A minibinder for a Bacteroides DUF3791 domain-containing protein

Target sequence: MNNQKTNLQMPDVNELNFTIALISEFSKRFNLGQKQAFNYINRFKGMQFLRNHYQSLHTQSFDDAIDDILTVCQHNGGKLK

Starting binder sequence: MTKEELLEKLIEIREKLEKGKPKNDKEAKNKVVSLFMQVVMYIATNFEELYKEVRKHFKLFKKIIEKNGIKVDPDIEAAIKFFDALFED

In silico complex, binder last:
């Protein structure tokens, strides 16, 4: 693994938009405010999982991606309501 | 990058836009706007402790966009609207 320091680029705009769309769909599915959905997913490692697996997740339906995100969050101690 | 370096990058981008830079280049300016929102998302999802700081600079950024009539791509407009709602308290 290269330990060479490079100029770090932020996730591209496609990942940004996917993330926002996924949060919106998560919010609809679980009847949450978008702030509540963001905070839940973020707090329970769902955003970390999304970043680490974006290449796979963005090729799935939102329902399937949300199932994966929810599973990760629940494994990390997250309970919806 | 460290969280301090990321916050400084966020502030630097906002100040560049505040000064009207990049000057006379609509596409370059739009790329700077896009970079700001990418940094906002990265900090908000990696450094929860910086939430209040990011919110502050995002609100200033919005005022700059509105005051200077900066046109943003639809996908970045969506990101702005998302964080506008998120930071509205």
């Amino acid at each position: 693994m290269n330990n060479q320091k490079t100029n770090l680029q932020m996730p591209d705009v496609n990942e940004l938009n996917f993330t926002i769309a996924l949060i919106s769909e998560f919010s609809k599915r679980f009847n949450l405010g978008q702030k509540q959905a963001f905070n839940y997913i973020n707090r329970f490692k769902g955003m970390q999982f999304l970043r680490n697996h974006y290449q796979s997740l963005h090729t799935q339906s939102f329902d399937d991606a949300i199932d994966d995100i929810l599973t990760v969050c629940q494994h990390n101690g997250g309970k919806l309501k | 990058m460290t969280k301090e370096e990321l916050l400084e990058k966020l502030i630097e981008i906002r100040e560049k836009l505040e000064k009207g830079k990049p000057k006379n280049d609509k596409e370059a300016k739009n790329k700077v706007v896009s970079l700001f929102m990418q940094v906002v998302m990265y900090i908000a999802t990696n450094f929860e402790e910086l939430y209040k700081e990011v919110r502050k600079h995002f609100k200033l950024f919005k005022k700059i966009i509105e005051k200077n009539g900066i046109k943003v791509d639809p996908d970045i407009e969506a990101a702005i609207k998302f964080f506008d709602a998120l930071f509205e308290d």

The target is a DUF3791 domain-containing protein from Bacteroides, possibly just one domain of it. The site runs from a loop bearing M10, P11 and D12 across a largely nonpolar helical surface that includes L16, I20, I23, F38 and M47. The target's polar N17, K35, N42 and R51 lie alongside. The 89-residue binder meets this surface mainly with its second and fourth helices. Nothing here has been tested at the bench: all structures and all effects on binding come from computation. Each design alters the running best, which at first is the starting binder, and is compared with it.

The first design makes the swap V39→T in binder helix 2, where the valine rests against the target's M10. Predicted binding is essentially unchanged, and the swap is not kept. Threonine has much the same shape as valine, with a hydroxyl in place of one methyl, and it only grazes M10. This small nonpolar contact appears to contribute little.

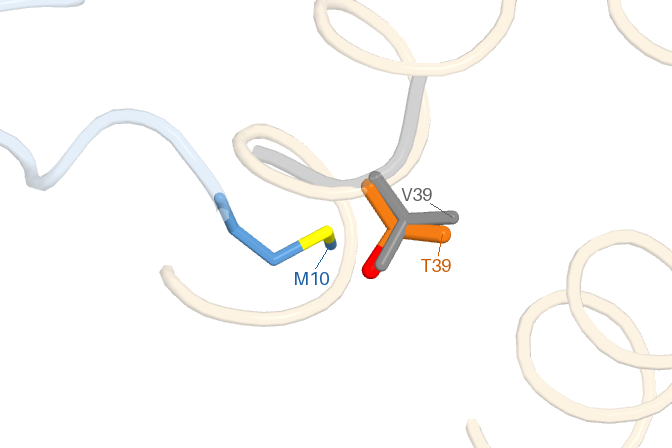
The V39→T swap beside the target's M10, with the old side chain in gray, the new one in orange and target residues in blue. These views use one predicted model apiece and draw its polar contacts as dashes; the text follows the consensus of the predictions, so the two can differ.

Further along helix 2, M41→Q replaces a methionine that lies against the target's L16, T19 and I20. The predicted effect is strongly negative. Glutamine still reaches L16 and gains a hydrogen bond to T19, but it loses I20. The two side chains are similar in length, so polarity is the likely problem. An amide must shed water to sit among nonpolar groups, and one hydrogen bond may not repay that cost.

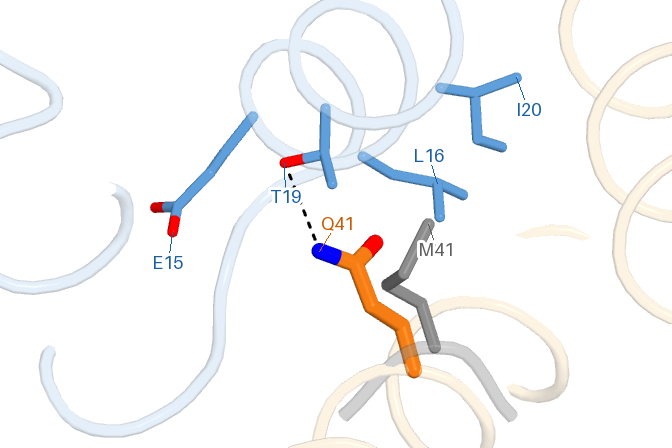
The M41→Q swap with the target's E15, L16, T19 and I20.

The next design is Y42→L + T45→K + D89→W. In helix 2, Y42 covers the target's M10 and P11, while T45 touches its F38 and M47 and hydrogen-bonds to its R51. The binder's terminal D89 forms a salt bridge with the target's K35. Predicted binding is far weaker, and the model cannot place the binder with confidence, so the new contacts are unknown. A lysine near the target's R51 could be repelled, and the aromatic ring and the acid of the salt bridge are both gone, but no single swap can be blamed.

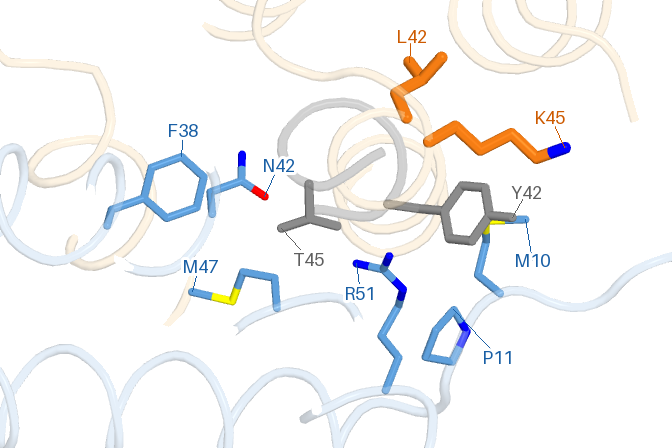
T45→K and Y42→L, laid onto the earlier design's pose, with target residues including M10, P11, F38, M47 and R51.

T45→V changes only that threonine, with its contacts to the target's F38 and M47 and its hydrogen bond to R51. This design outperforms the starting binder in silico and becomes the running best. Valine keeps both nonpolar contacts and gives up the bond to R51. A backbone hydrogen bond to the target's N42 now comes from V45 instead of the binder's A44. Nearby, the binder's Q38 gains the target's V13, and Y42 slips off P11. A methyl probably suits the aromatic ring and methionine here better than a hydroxyl does, even a hydroxyl with a partner.

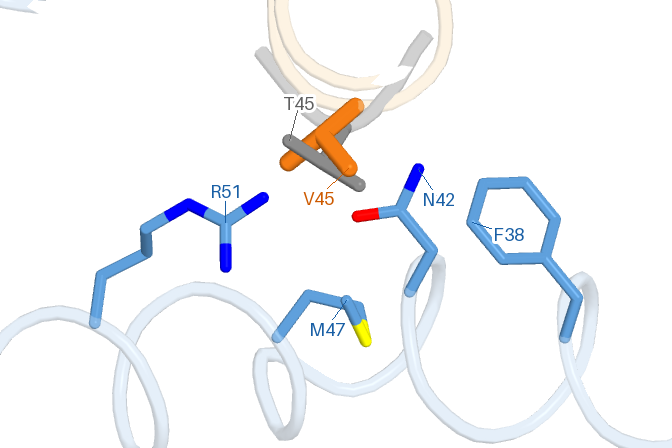
The T45→V swap with the target's F38, N42, M47 and R51.

With V45 in place, Q38→I + V39→A + F82→R alters both contact helices. The binder's Q38 lies against the target's D12 and V13, and V39 against M10. In helix 4, F82 sits among the target's I20, I23, Q34 and F38. The combination is expected to reduce affinity sharply, and no reliable bound arrangement emerges. Putting a charged arginine into the mostly nonpolar surroundings of F82 is a plausible cause, although the other two swaps may contribute.

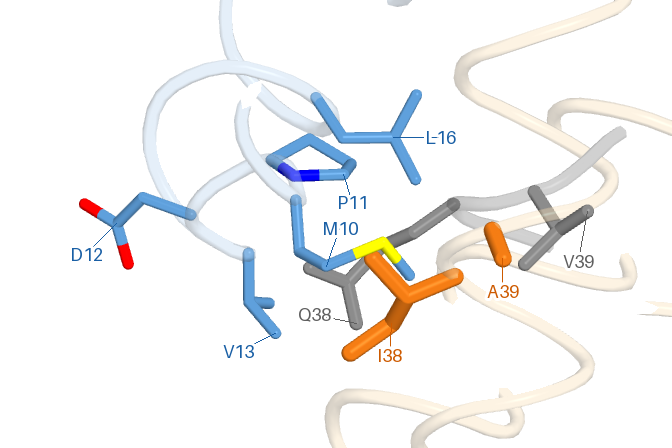
Q38→I and V39→A with the target's M10, P11, D12, V13 and L16.

The swap L35→I concerns a helix 2 leucine that only brushes the target's M10. Predicted binding is weaker. Isoleucine makes no lasting contact with the target. Its branch lies closer to the backbone, which may fit the helix less well, but so faint a lost contact hardly explains the result.

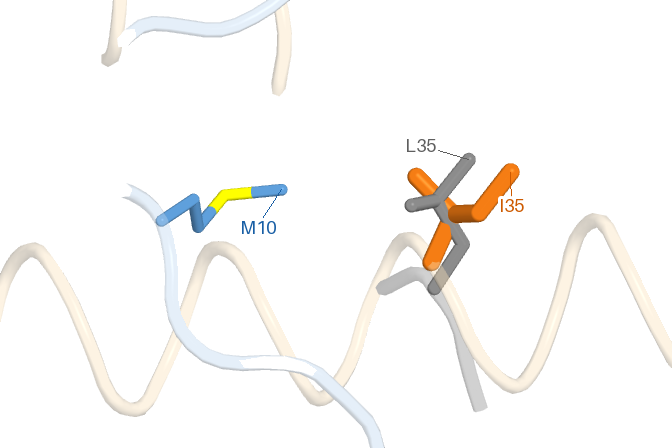
The L35→I swap near the target's M10.

L35→F puts an aromatic ring in place of the same leucine at the fringe of the target's M10. This design underperforms the running best in silico. Phenylalanine makes fuller contact with M10, while the binder's Q38 loses the target's V13. The larger ring may shift its neighbors, so that a contact gained at one point is paid for at another.

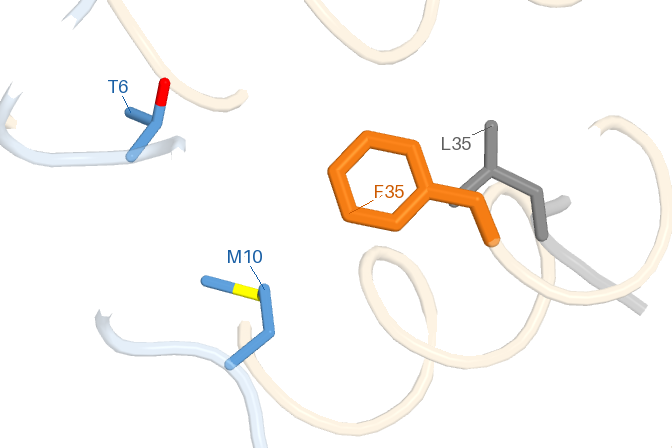
The L35→F swap with the target's T6 and M10.

In Y42→V, the residue replaced is the helix 2 tyrosine that now lies against the target's Q9 and M10. The predicted effect is negative. Valine touches the target's L8, M10 and P11, and the binder's N46 and F47 also pick up L8, but its Q38 loses V13. The target's N-terminal stretch seems to settle differently around the smaller side chain. A broad ring may support it better than these scattered new contacts do.

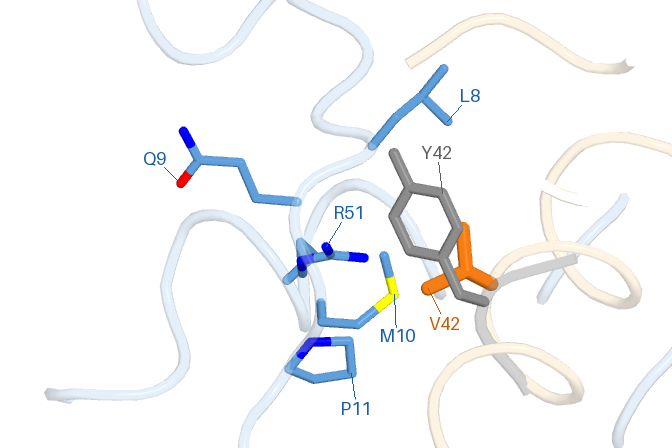
The Y42→V swap with the target's L8, Q9, M10, P11 and R51.

Another design combines M41→N + A79→L + F83→V. The binder's M41 contacts the target's L16, T19 and I20, whereas A79 and F83 in helix 4 only skim I20. Predicted binding is much weaker, and the position of the binder becomes too uncertain for contacts to be read. A short polar amide at position 41 would fit the earlier result with glutamine, though the effects of the two helix 4 swaps cannot be separated from it.

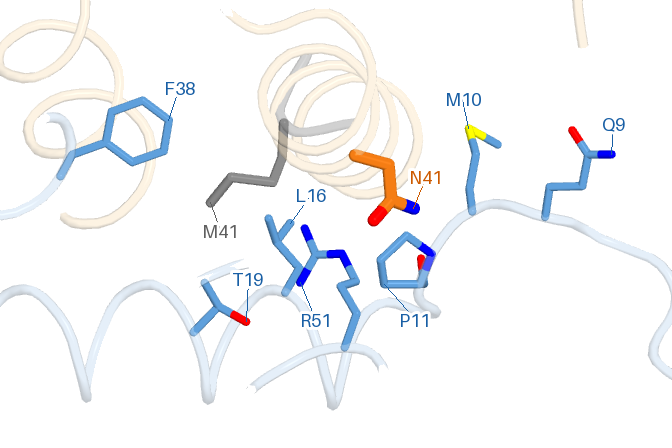
M41→N, laid onto the earlier design's pose, with target residues including M10, P11, L16 and T19.

F82→Y adds one hydroxyl to the helix 4 ring that sits among the target's I20, I23, Q34 and F38. The swap is expected to reduce affinity greatly. Tyrosine holds on to I20 and I23 but loses Q34 and F38. The rest of the interface shifts too: the binder's Y42 gains P11 and its A79 gains L16, while its M41 loses I20 and its Q38 loses V13. The pocket probably has neither room nor a polar partner for the hydroxyl, so one extra oxygen disturbs both helices.

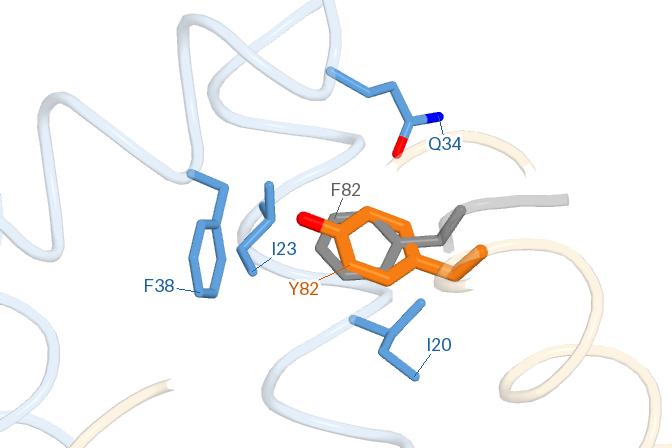
The F82→Y swap with the target's I20, I23, Q34 and F38.

M1→S + V45→D + E88→W touches the middle of the binder and both ends. M1 and E88 make backbone hydrogen bonds with the target's Q9 and K35, respectively, and V45 contacts its F38, M47 and N42. The design underperforms in silico. Neither new end residue stays in touch with the target. Aspartate keeps the backbone bond to N42 and forms a salt bridge with R51, but it leaves F38 and M47. The binder's A44 gains F38 and N42, its M41 trades I20 for P11, and its Q38 loses V13. The result agrees with a preference for nonpolar contact at position 45, although three swaps together cannot establish that.

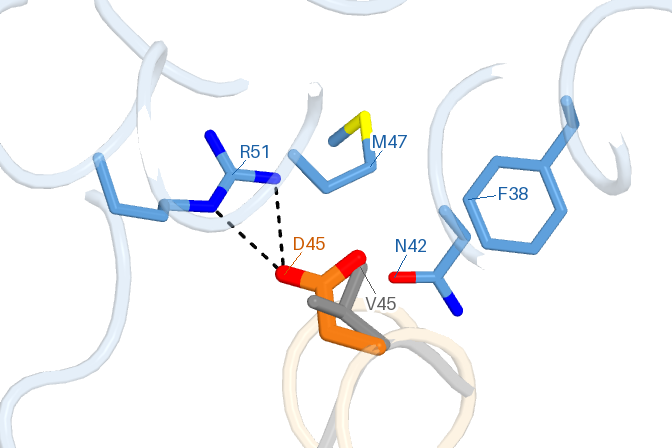
The V45→D swap with the target's F38, N42, M47 and R51.

K9→L + L35→F + A79→Q changes three residues that make only glancing contact. The binder's K9, in helix 1, and L35 are near the target's M10, and A79 is near its I20. The predicted effect is positive, and this design becomes the running best with all three swaps. L9 has no steady partner on the target, and F35 only brushes M10. Q79 lies along the target's L16 and I20 and hydrogen-bonds to N17. The binder's A44 gains the target's F38, and its E48 and Y51 form hydrogen bonds to N42 and K35, while its D75 lies less closely against N17.

Glutamine offers an appealing explanation, since its methylenes can cover nonpolar surface while its amide reaches a polar partner. It is never tested alone, however, so the gain belongs to the set. L35→F, unfavorable by itself in the model, is either offset here or behaves differently in this company.

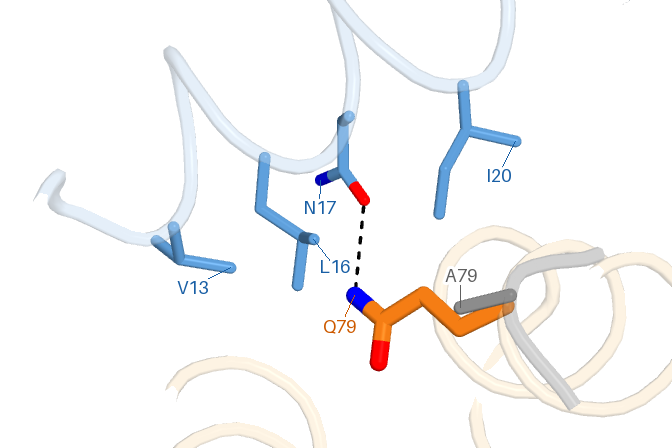
The A79→Q swap with the target's V13, L16, N17 and I20.

From this design comes M37→N + L60→E + E88→A. The binder's M37, in helix 2, and E88 lightly touch the target's L16 and K35, respectively, and L60 in helix 3 makes no regular contact. Predicted binding stays about level, and the swaps are set aside. N37 and A88 make the same faint contacts, and E60 makes none. Peripheral positions like these seem to tolerate considerable changes in chemistry.

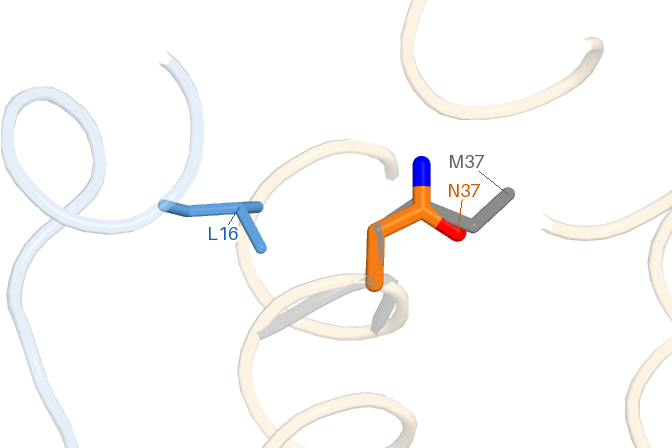
The M37→N swap near the target's L16.

E66→K reverses a charge in binder helix 3, at a residue that does not engage the target. The predicted effect is neutral, and the running best stands. Lysine also stays clear of the target, which probably explains the indifference. A backbone hydrogen bond appears between the binder's E88 and the target's K35 without evident benefit.

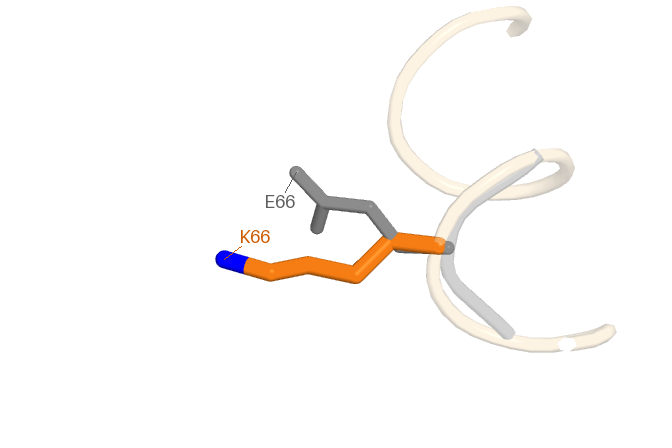
The E66→K swap, with no target residue close enough to be drawn.

D75→R reverses a charge in helix 4, where the aspartate hydrogen-bonds to the target's N17. The design performs about as well as the running best in silico and is not adopted. Arginine leans against N17 without the hydrogen bond. That bond may be dispensable, perhaps because the binder's Q79 is also placed to engage N17.

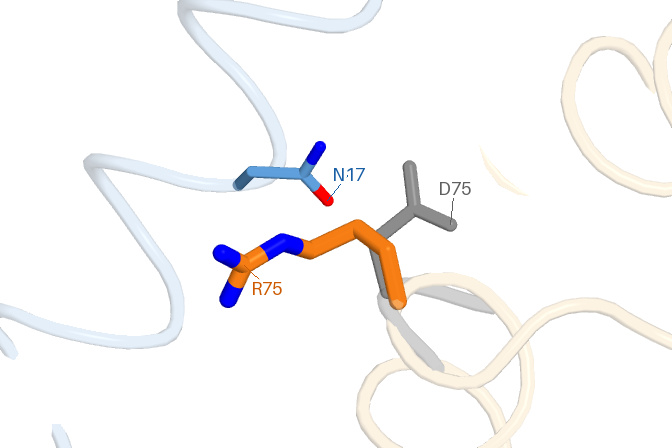
The D75→R swap beside the target's N17.

N46→E replaces an asparagine at the end of helix 2 that has no stable contact in the running best. Affinity is expected to remain about the same, so N46 stays. Glutamate lies against the target's R51 and forms a salt bridge with it, while the binder's E48 loses its hydrogen bond to N42. The two changes may cancel, and a salt bridge open to water often yields little in any case.

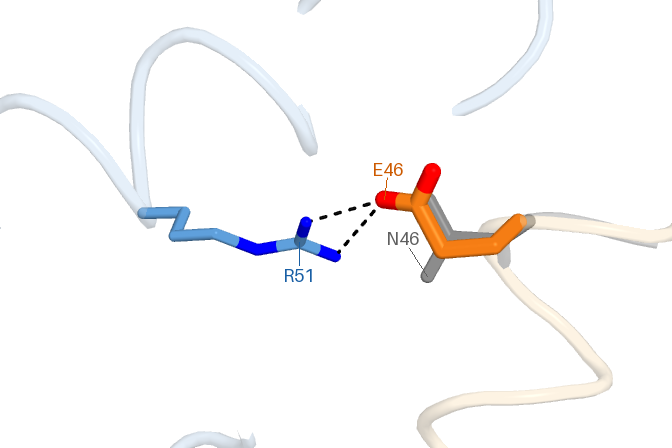
The N46→E swap beside the target's R51.

The best design overall carries K9→L + L35→F + T45→V + A79→Q. Its predicted binding is far stronger than that of the starting binder, and its interface is modelled with confidence.

Final binder sequence: MTKEELLELLIEIREKLEKGKPKNDKEAKNKVVSFFMQVVMYIAVNFEELYKEVRKHFKLFKKIIEKNGIKVDPDIEAQIKFFDALFED

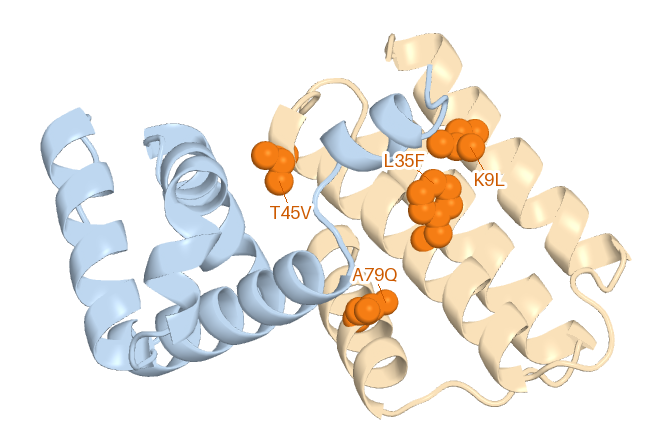
The whole final complex, with the target in pale blue, the binder in pale orange and the side chains that differ from the start as orange spheres.

For this target, the predictions favor a well-fitted nonpolar center. They call for methionine at binder position 41 against the target's L16 and I20, phenylalanine at 82 against its I20, I23 and F38, and valine at 45 against its F38 and M47. Tyrosine is preferred to valine at 42, over the target's M10. The binder's Q38, V39, A44 and L86 complete the contact surface, although position 39 also accepts threonine. Around this center the best design places polar groups beside polar partners: Q79 reaches the target's N17, E48 its N42 and Y51 its K35, though the separate worth of each is unknown.

The predictions argue against polar side chains at binder position 41, even a single hydroxyl added at 82, and isoleucine or a lone phenylalanine swap at 35. They give no reason to pursue the target's R51 at the expense of nonpolar contact, and they show little to gain from reversing the binder's charges at 66 or 75.